# A nanobody against a clostridial CGGC domain protein

The target is a CGGC domain protein from Clostridium, shown here as a sequence that may be one domain of the whole. The binder is a nanobody of 121 residues.

Target sequence: MIIGIKYCGGCNPKYDRGNIVTKLISEFKDLTVELAKEGKTYDLIVVLCGCTSCCANHQNLHGKYGKVFILSDKDYSIISNAINNIMLQK

Starting design: QVQLQESGGGLVQPGGSLRLSCAASGFTFPIGNDSWVRQAPGKGLEVVSDINGSGTFIYYADSVRGRFTISRDNAKNTLYLQMNSLKPEDTAVYYCAKLVILPGTTLKIYRGPGTQVTVSS

The target's site comprises a helix face running from G18 to S26, neighboring strand residues I5, Y7 and V33 to L35, and loop residues including P13 to D16 and K37. The nanobody meets it with its three variable loops, CDR1 to CDR3, and part of its framework. Numbering is sequential along each chain and follows no antibody convention.

All structures and binding effects described here come from computation, not measurement. Each mutant is made from the best design so far, the incumbent, and compared with it. Edits carry forward only when a mutant replaces the incumbent.

## 1. S35N/N52V/T105V

The predicted binding change for S35N/N52V/T105V is a decrease. In the incumbent, S35 and N52 only graze target T22 and D16, respectively, while T105 rests against target L35 and K37 and shares a backbone hydrogen bond with L35. The mutant cannot be placed reliably, and the loss cannot be assigned to any one edit.

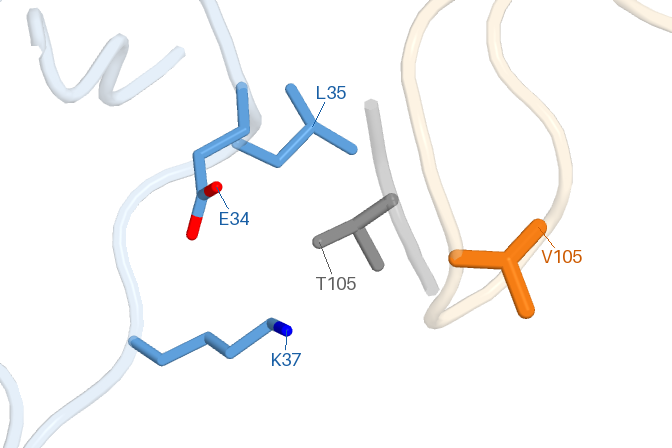
T105V overlaid on the incumbent's pose, with the old side chain in gray, the new one in orange and target E34, L35 and K37 in blue. These views use one predicted model apiece and draw its polar contacts as dashes; the text follows the consensus of the predictions, so the two can differ.

## 2. D50H

The D50H mutant is predicted to bind the target worse. D50 in CDR2 lies against target N19, close to the like charge of target D16. Histidine would relieve that repulsion, but its ring may fit poorly here. Without a dependable model of the new complex, this remains an inference.

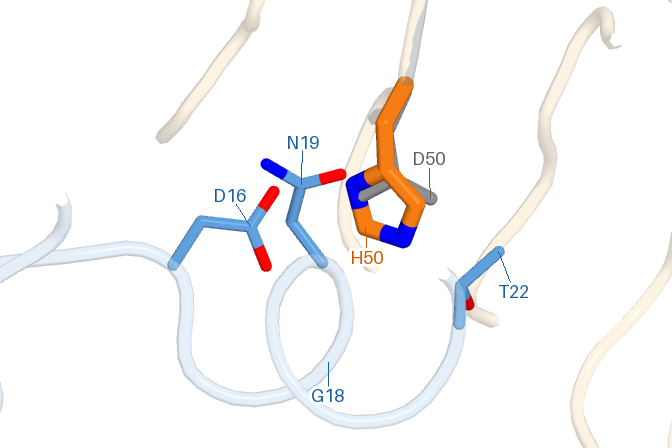
D50H beside target D16, G18, N19 and T22.

## 3. D50L/N52K/L107W

Taken as a set, D50L/N52K/L107W appears to disfavor binding in the prediction. L107 in CDR3 nestles against target I5, V21, V33 and E34, with a backbone hydrogen bond to V33. Tryptophan may be too large for this mostly nonpolar patch, but the mutant's pose is uncertain and either CDR2 edit could be responsible.

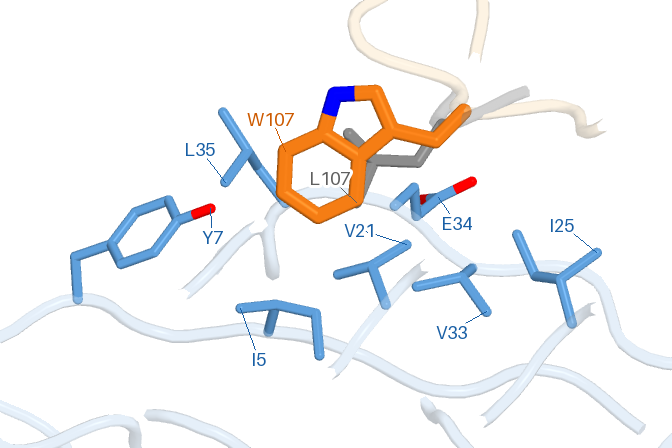
L107W among target I5, Y7, V21, I25 and V33 to L35.

## 4. Y59A

Modeling suggests that, upon Y59A, the binder loses affinity for the target. Y59 in CDR2 lies across target helix residues N19 and K23 and hydrogen-bonds to K23. No reliable pose emerges for the mutant, but a methyl group offers neither the ring's surface nor its hydroxyl, a likely reason for the loss.

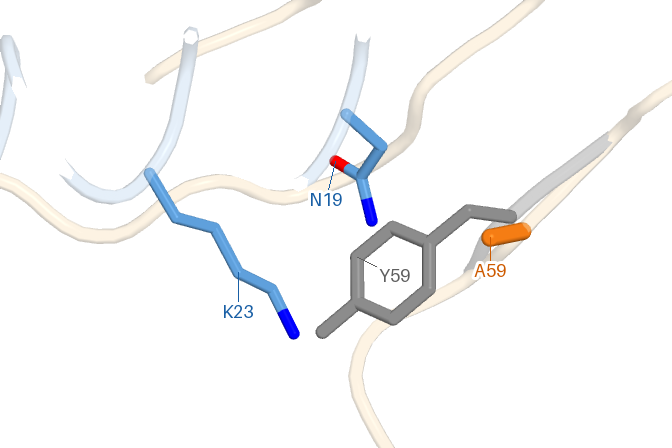
Y59A overlaid on the incumbent's pose, with target N19 and K23.

## 5. I109R

For I109R, the computed change in binding is a decrease. I109 in CDR3 sits against T22 and I25 of the target helix. Arginine brings a long, charged side chain to a largely nonpolar contact, which plausibly suits it poorly, although its position is unresolved.

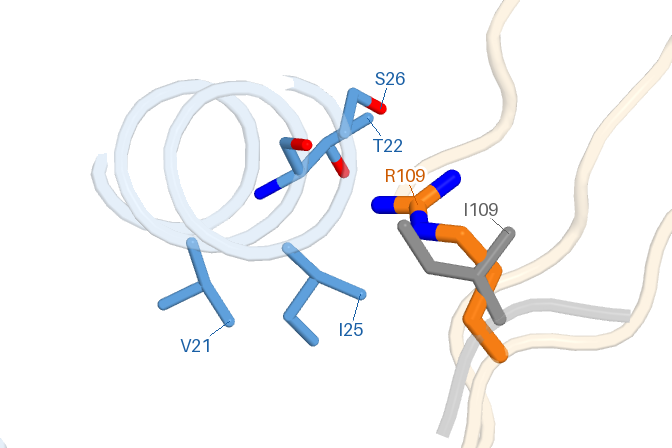
I109R overlaid on the incumbent's pose, near target V21, T22, I25 and S26.

## 6. N33R/F57V/Y59D

The N33R/F57V/Y59D mutant is expected to bind less well. In the incumbent, N33 hydrogen-bonds to target D16, F57 covers the target loop from P13 to D16, and Y59 engages target N19 and K23. Two aromatic rings and a compact amide are lost together. No trustworthy pose results, and their separate contributions remain unknown.

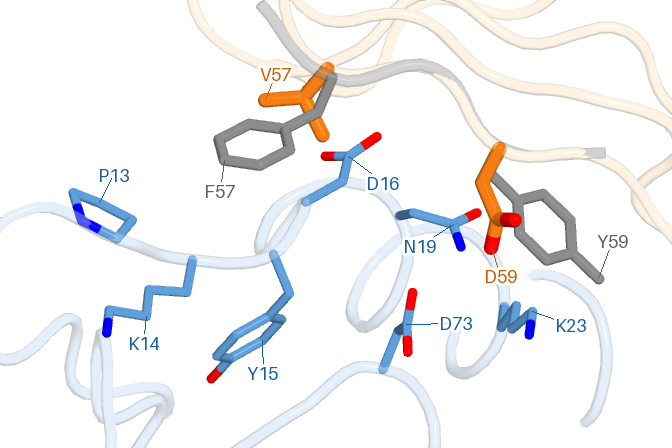
Y59D and F57V overlaid on the incumbent's pose, with target P13 to D16, N19 and K23.

## 7. F57R

Taken on its own, F57R is predicted to disfavor binding. The ring of F57 in CDR2 spans target P13, K14, Y15 and D16. Arginine could in principle pair with D16, but no convincing complex is found. The loop seems better served by a flat nonpolar face than by a flexible cation.

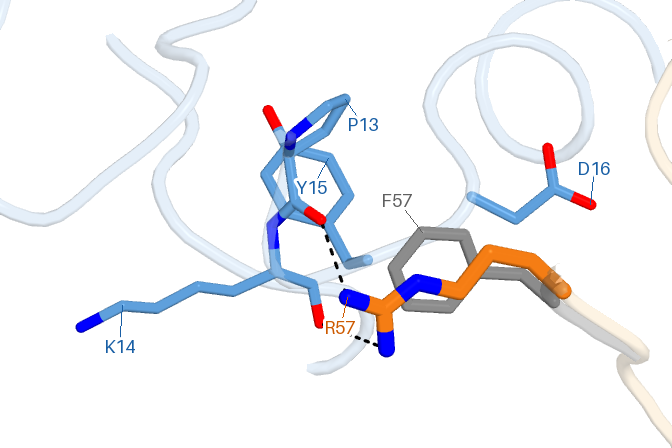
F57R at the target loop of P13, K14, Y15 and D16.

## 8. S35H

Modeling indicates that S35H costs the binder affinity. Binder S35, in CDR1, makes only glancing contact with target T22. The mutant's placement is uncertain, but one reading is that space is limited: a residue that contributes little contact may still need to be small.

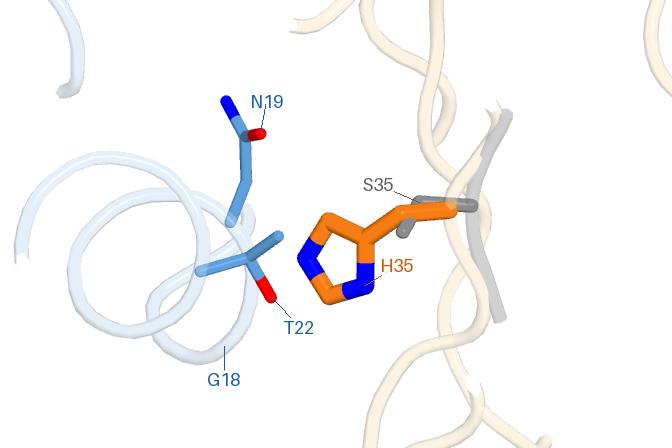
Binder edit S35H overlaid on the incumbent's pose, near target G18, N19 and T22.

## 9. T106F

The predicted effect of T106F on binding is a decrease. T106 in CDR3 only brushes target V33 and E34, and the mutant has no well-defined pose. These sparse contacts do not explain the loss.

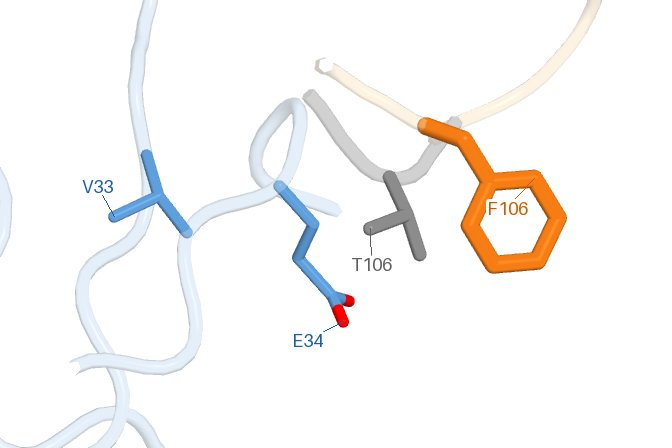
T106F beside target V33 and E34.

## 10. Y59D

The Y59D mutant is modeled as binding the target worse. Aspartate might seem a natural partner for target K23, but it gives up the ring that reaches across N19 and K23, and no secure pose results. Together with Y59A, this suggests that the position needs tyrosine's reach and surface, which a short acid cannot supply.

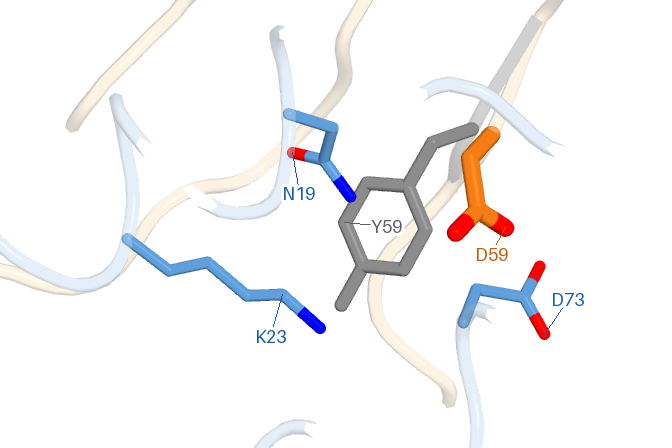
Y59D overlaid on the incumbent's pose, with target N19, K23 and D73.

## 11. T106K

By itself, T106K appears binding-neutral in the prediction. Lysine skims target V33 and E34 just as threonine does, with no salt bridge to E34. The position seems peripheral, though the result with phenylalanine argues against complete freedom. The starting design remains the incumbent.

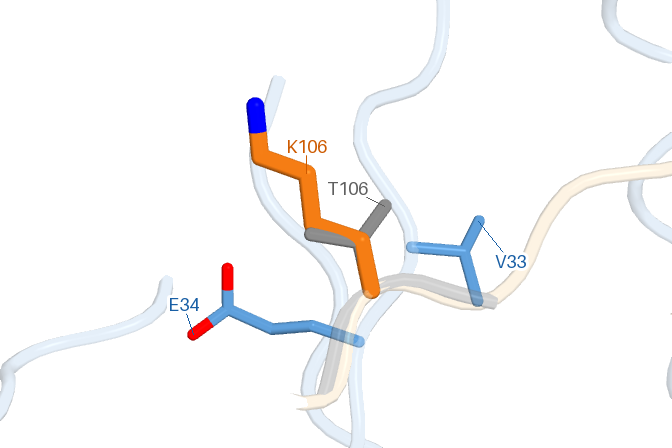
T106K beside target V33 and E34.

## 12. L107F

Modeling suggests that, upon L107F, the binder gains affinity for the target. Phenylalanine keeps leucine's contacts with target I5, V21, V33 and E34, and the backbone hydrogen bond to V33, while also reaching Y7 and L35. Fuller coverage of this hydrophobic patch between helix and strands probably accounts for the gain. The mutant becomes the incumbent.

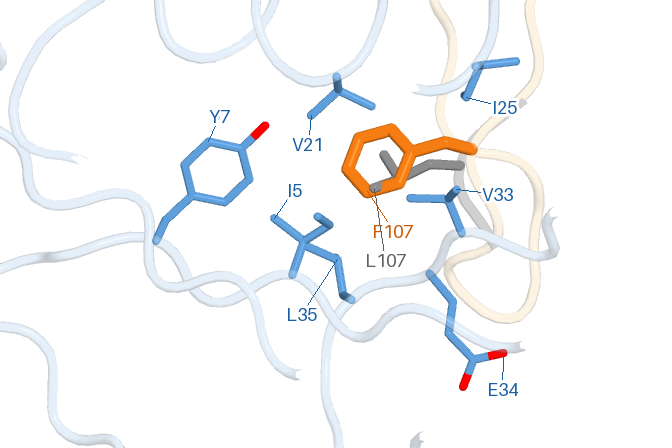
L107F among target I5, Y7, V21, I25 and V33 to L35.

## 13. N33E

The computed binding change for N33E is a large decrease. Binder N33, in CDR1, hydrogen-bonds to target D16 and fits against G18. Glutamate is longer and would bring a negative charge toward D16. Repulsion and crowding are both plausible, though there is no firm pose to distinguish them.

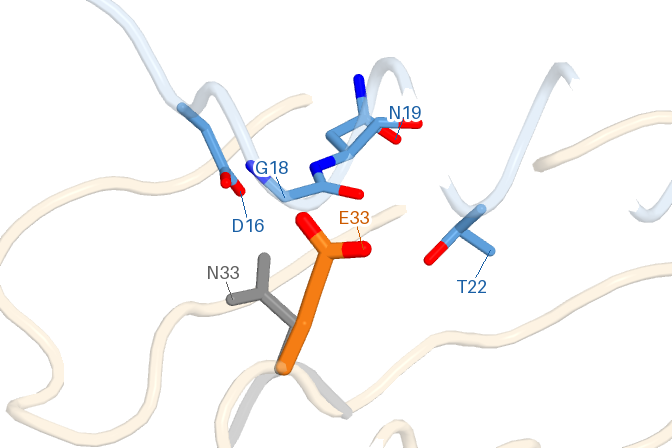
N33E overlaid on the incumbent's pose, near target D16, G18, N19 and T22.

## 14. I109L

The I109L mutant is predicted to bind the target better. Leucine meets the same target residues as isoleucine, T22 and I25, so the contacts alone do not explain the gain. Branching farther from the backbone may let it settle more comfortably on the helix. The new incumbent carries L107F/I109L.

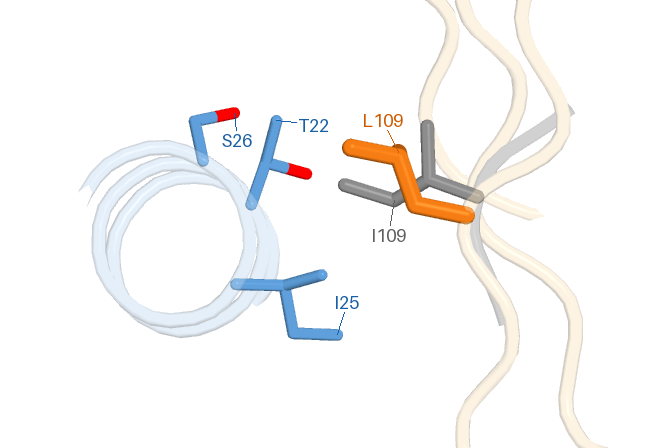
I109L beside target T22, I25 and S26.

## 15. N52H/I101M/F107K

Taken together, N52H/I101M/F107K is predicted to disfavor binding strongly. In the incumbent, N52 scarcely reaches target D16, I101 leans on target L35, and F107 covers the hydrophobic patch. Burying a lysine in that patch would be costly, but the mutant cannot be positioned with confidence, and the other edits may share the blame.

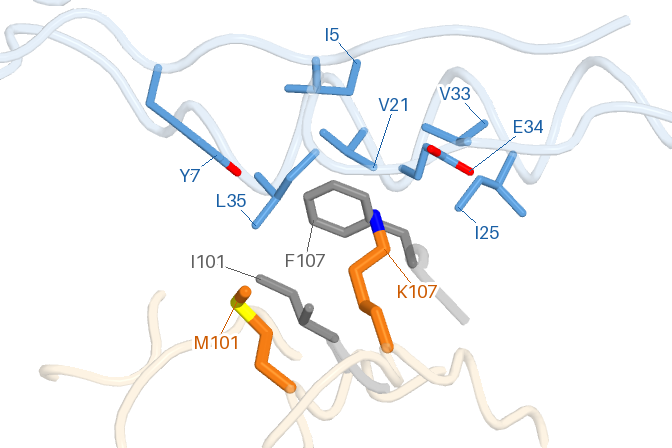
F107K and I101M overlaid on the incumbent's pose, with target I5, Y7, V21, V33 and L35.

## 16. L99K

Modeling suggests that, upon L99K, the binder suffers a large loss of affinity. L99 in CDR3 rests on target G18 and V21, where glycine's lack of a side chain allows a close approach to the helix. The new arrangement is unresolved, but neither residue offers an opposite charge to offset stripping water from lysine.

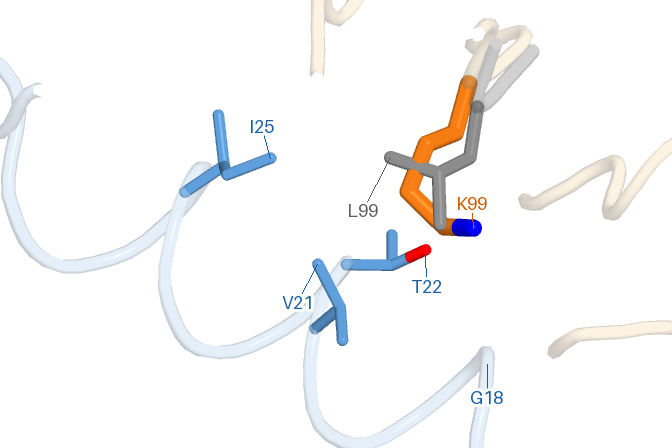
L99K near target G18, V21, T22 and I25.

## 17. G32I/G104D/F107L

The predicted binding change for G32I/G104D/F107L is an increase. Binder G32 has no stable target contact, whereas I32 lightly touches target Y7 and G18. D104, like the glycine before it, only grazes target K37. The restored L107 gives up target Y7 and E34 but keeps I5, V21, V33, L35 and the backbone bond to V33.

Hydrogen bonds also appear at unedited positions: binder N33 gains target T22 and the backbone of G18, and binder D50 gains target N19. The loops may be seated better, although no single edit can be credited. This mutant becomes the incumbent, with I109L retained.

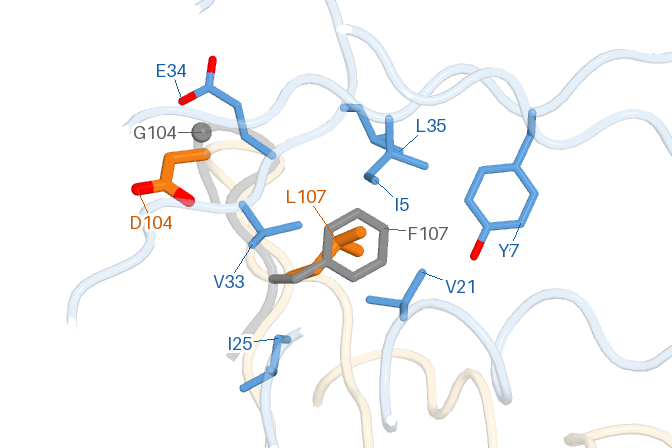
F107L and G104D, with target I5, Y7, V21, I25 and V33 to L35.

## 18. N33K/I101K/T105V

The N33K/I101K/T105V mutant is expected to bind far worse. The incumbent's N33 hydrogen-bonds to target D16, G18 and T22, its I101 contacts target L35, and its T105 now hydrogen-bonds to target K37. Lysine is unlikely to reproduce either the amide's network or the nonpolar contact, and valine lacks threonine's hydroxyl. Any of these could matter, and no credible pose is available.

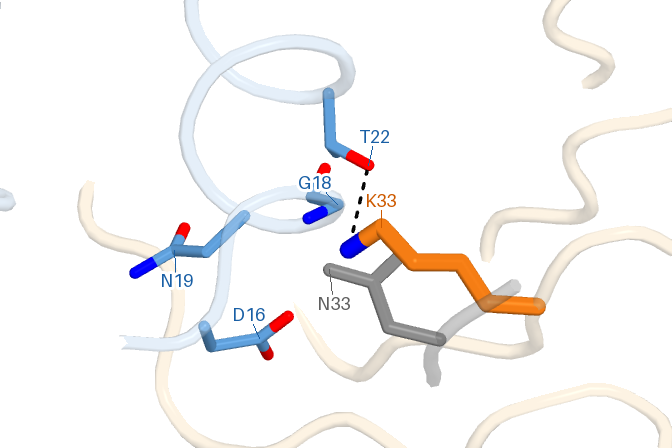
N33K near target D16, G18, N19 and T22.

## 19. T105D

Taken on its own, T105D appears binding-neutral in the model. Aspartate preserves the backbone hydrogen bond and packing with target L35, and lies against K37, exchanging threonine's hydrogen bond for a salt bridge. The cost of desolvating the charges may cancel their attraction. The incumbent keeps T105.

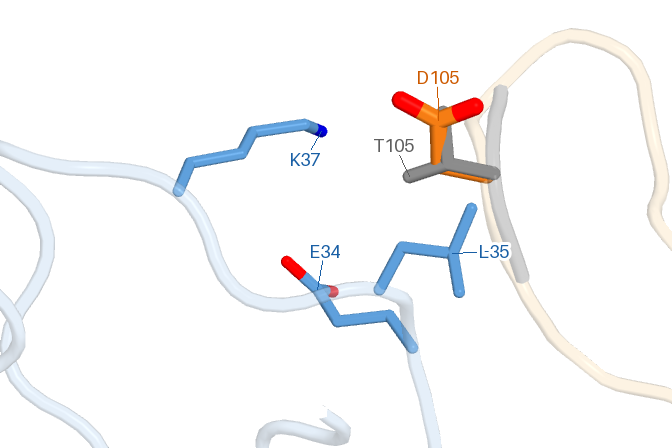
T105D beside target E34, L35 and K37.

## The final design and what the target wants

The best design of the series is mutant 17, which differs from the start by G32I/G104D/I109L. It is predicted to bind far better than the start, and its interface is modeled with moderate confidence.

Final design: QVQLQESGGGLVQPGGSLRLSCAASGFTFPIINDSWVRQAPGKGLEVVSDINGSGTFIYYADSVRGRFTISRDNAKNTLYLQMNSLKPEDTAVYYCAKLVILPDTTLKLYRGPGTQVTVSS

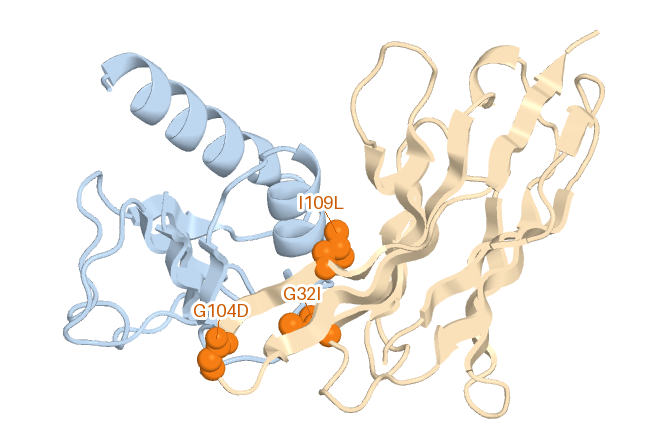
The whole final complex, with the target in pale blue, the binder in pale orange and the side chains of G32I/G104D/I109L as orange spheres.

The predictions favor nonpolar CDR3 side chains against the target's helix and strands: L99 on target G18 and V21, L109 on T22 and I25, and I101 on L35. Binder position 107 accepts leucine or phenylalanine on the patch around target I5, V21 and V33. Backbone hydrogen bonds from binder positions 105 and 107 fasten the loop to target L35 and V33. From the framework, L45 meets target S26, and V47 meets T22 and K23.

Elsewhere they favor CDR2 aromatics, with F57 over the target's P13 to D16 loop and Y59 across N19 and K23. Compact polar residues complete the interface, with binder N33 bonding to target D16, G18 and T22, and binder D50 to N19.

The predictions argue against positive charge at binder positions 57, 99 and 109, glutamate at 33, short side chains at 59, histidine at 35 or 50, and phenylalanine at 106. Complementary charges at 105 and 106 are tolerated but bring no predicted gain, so close nonpolar fit and well-placed hydrogen bonds appear to count for more on this site than added charge.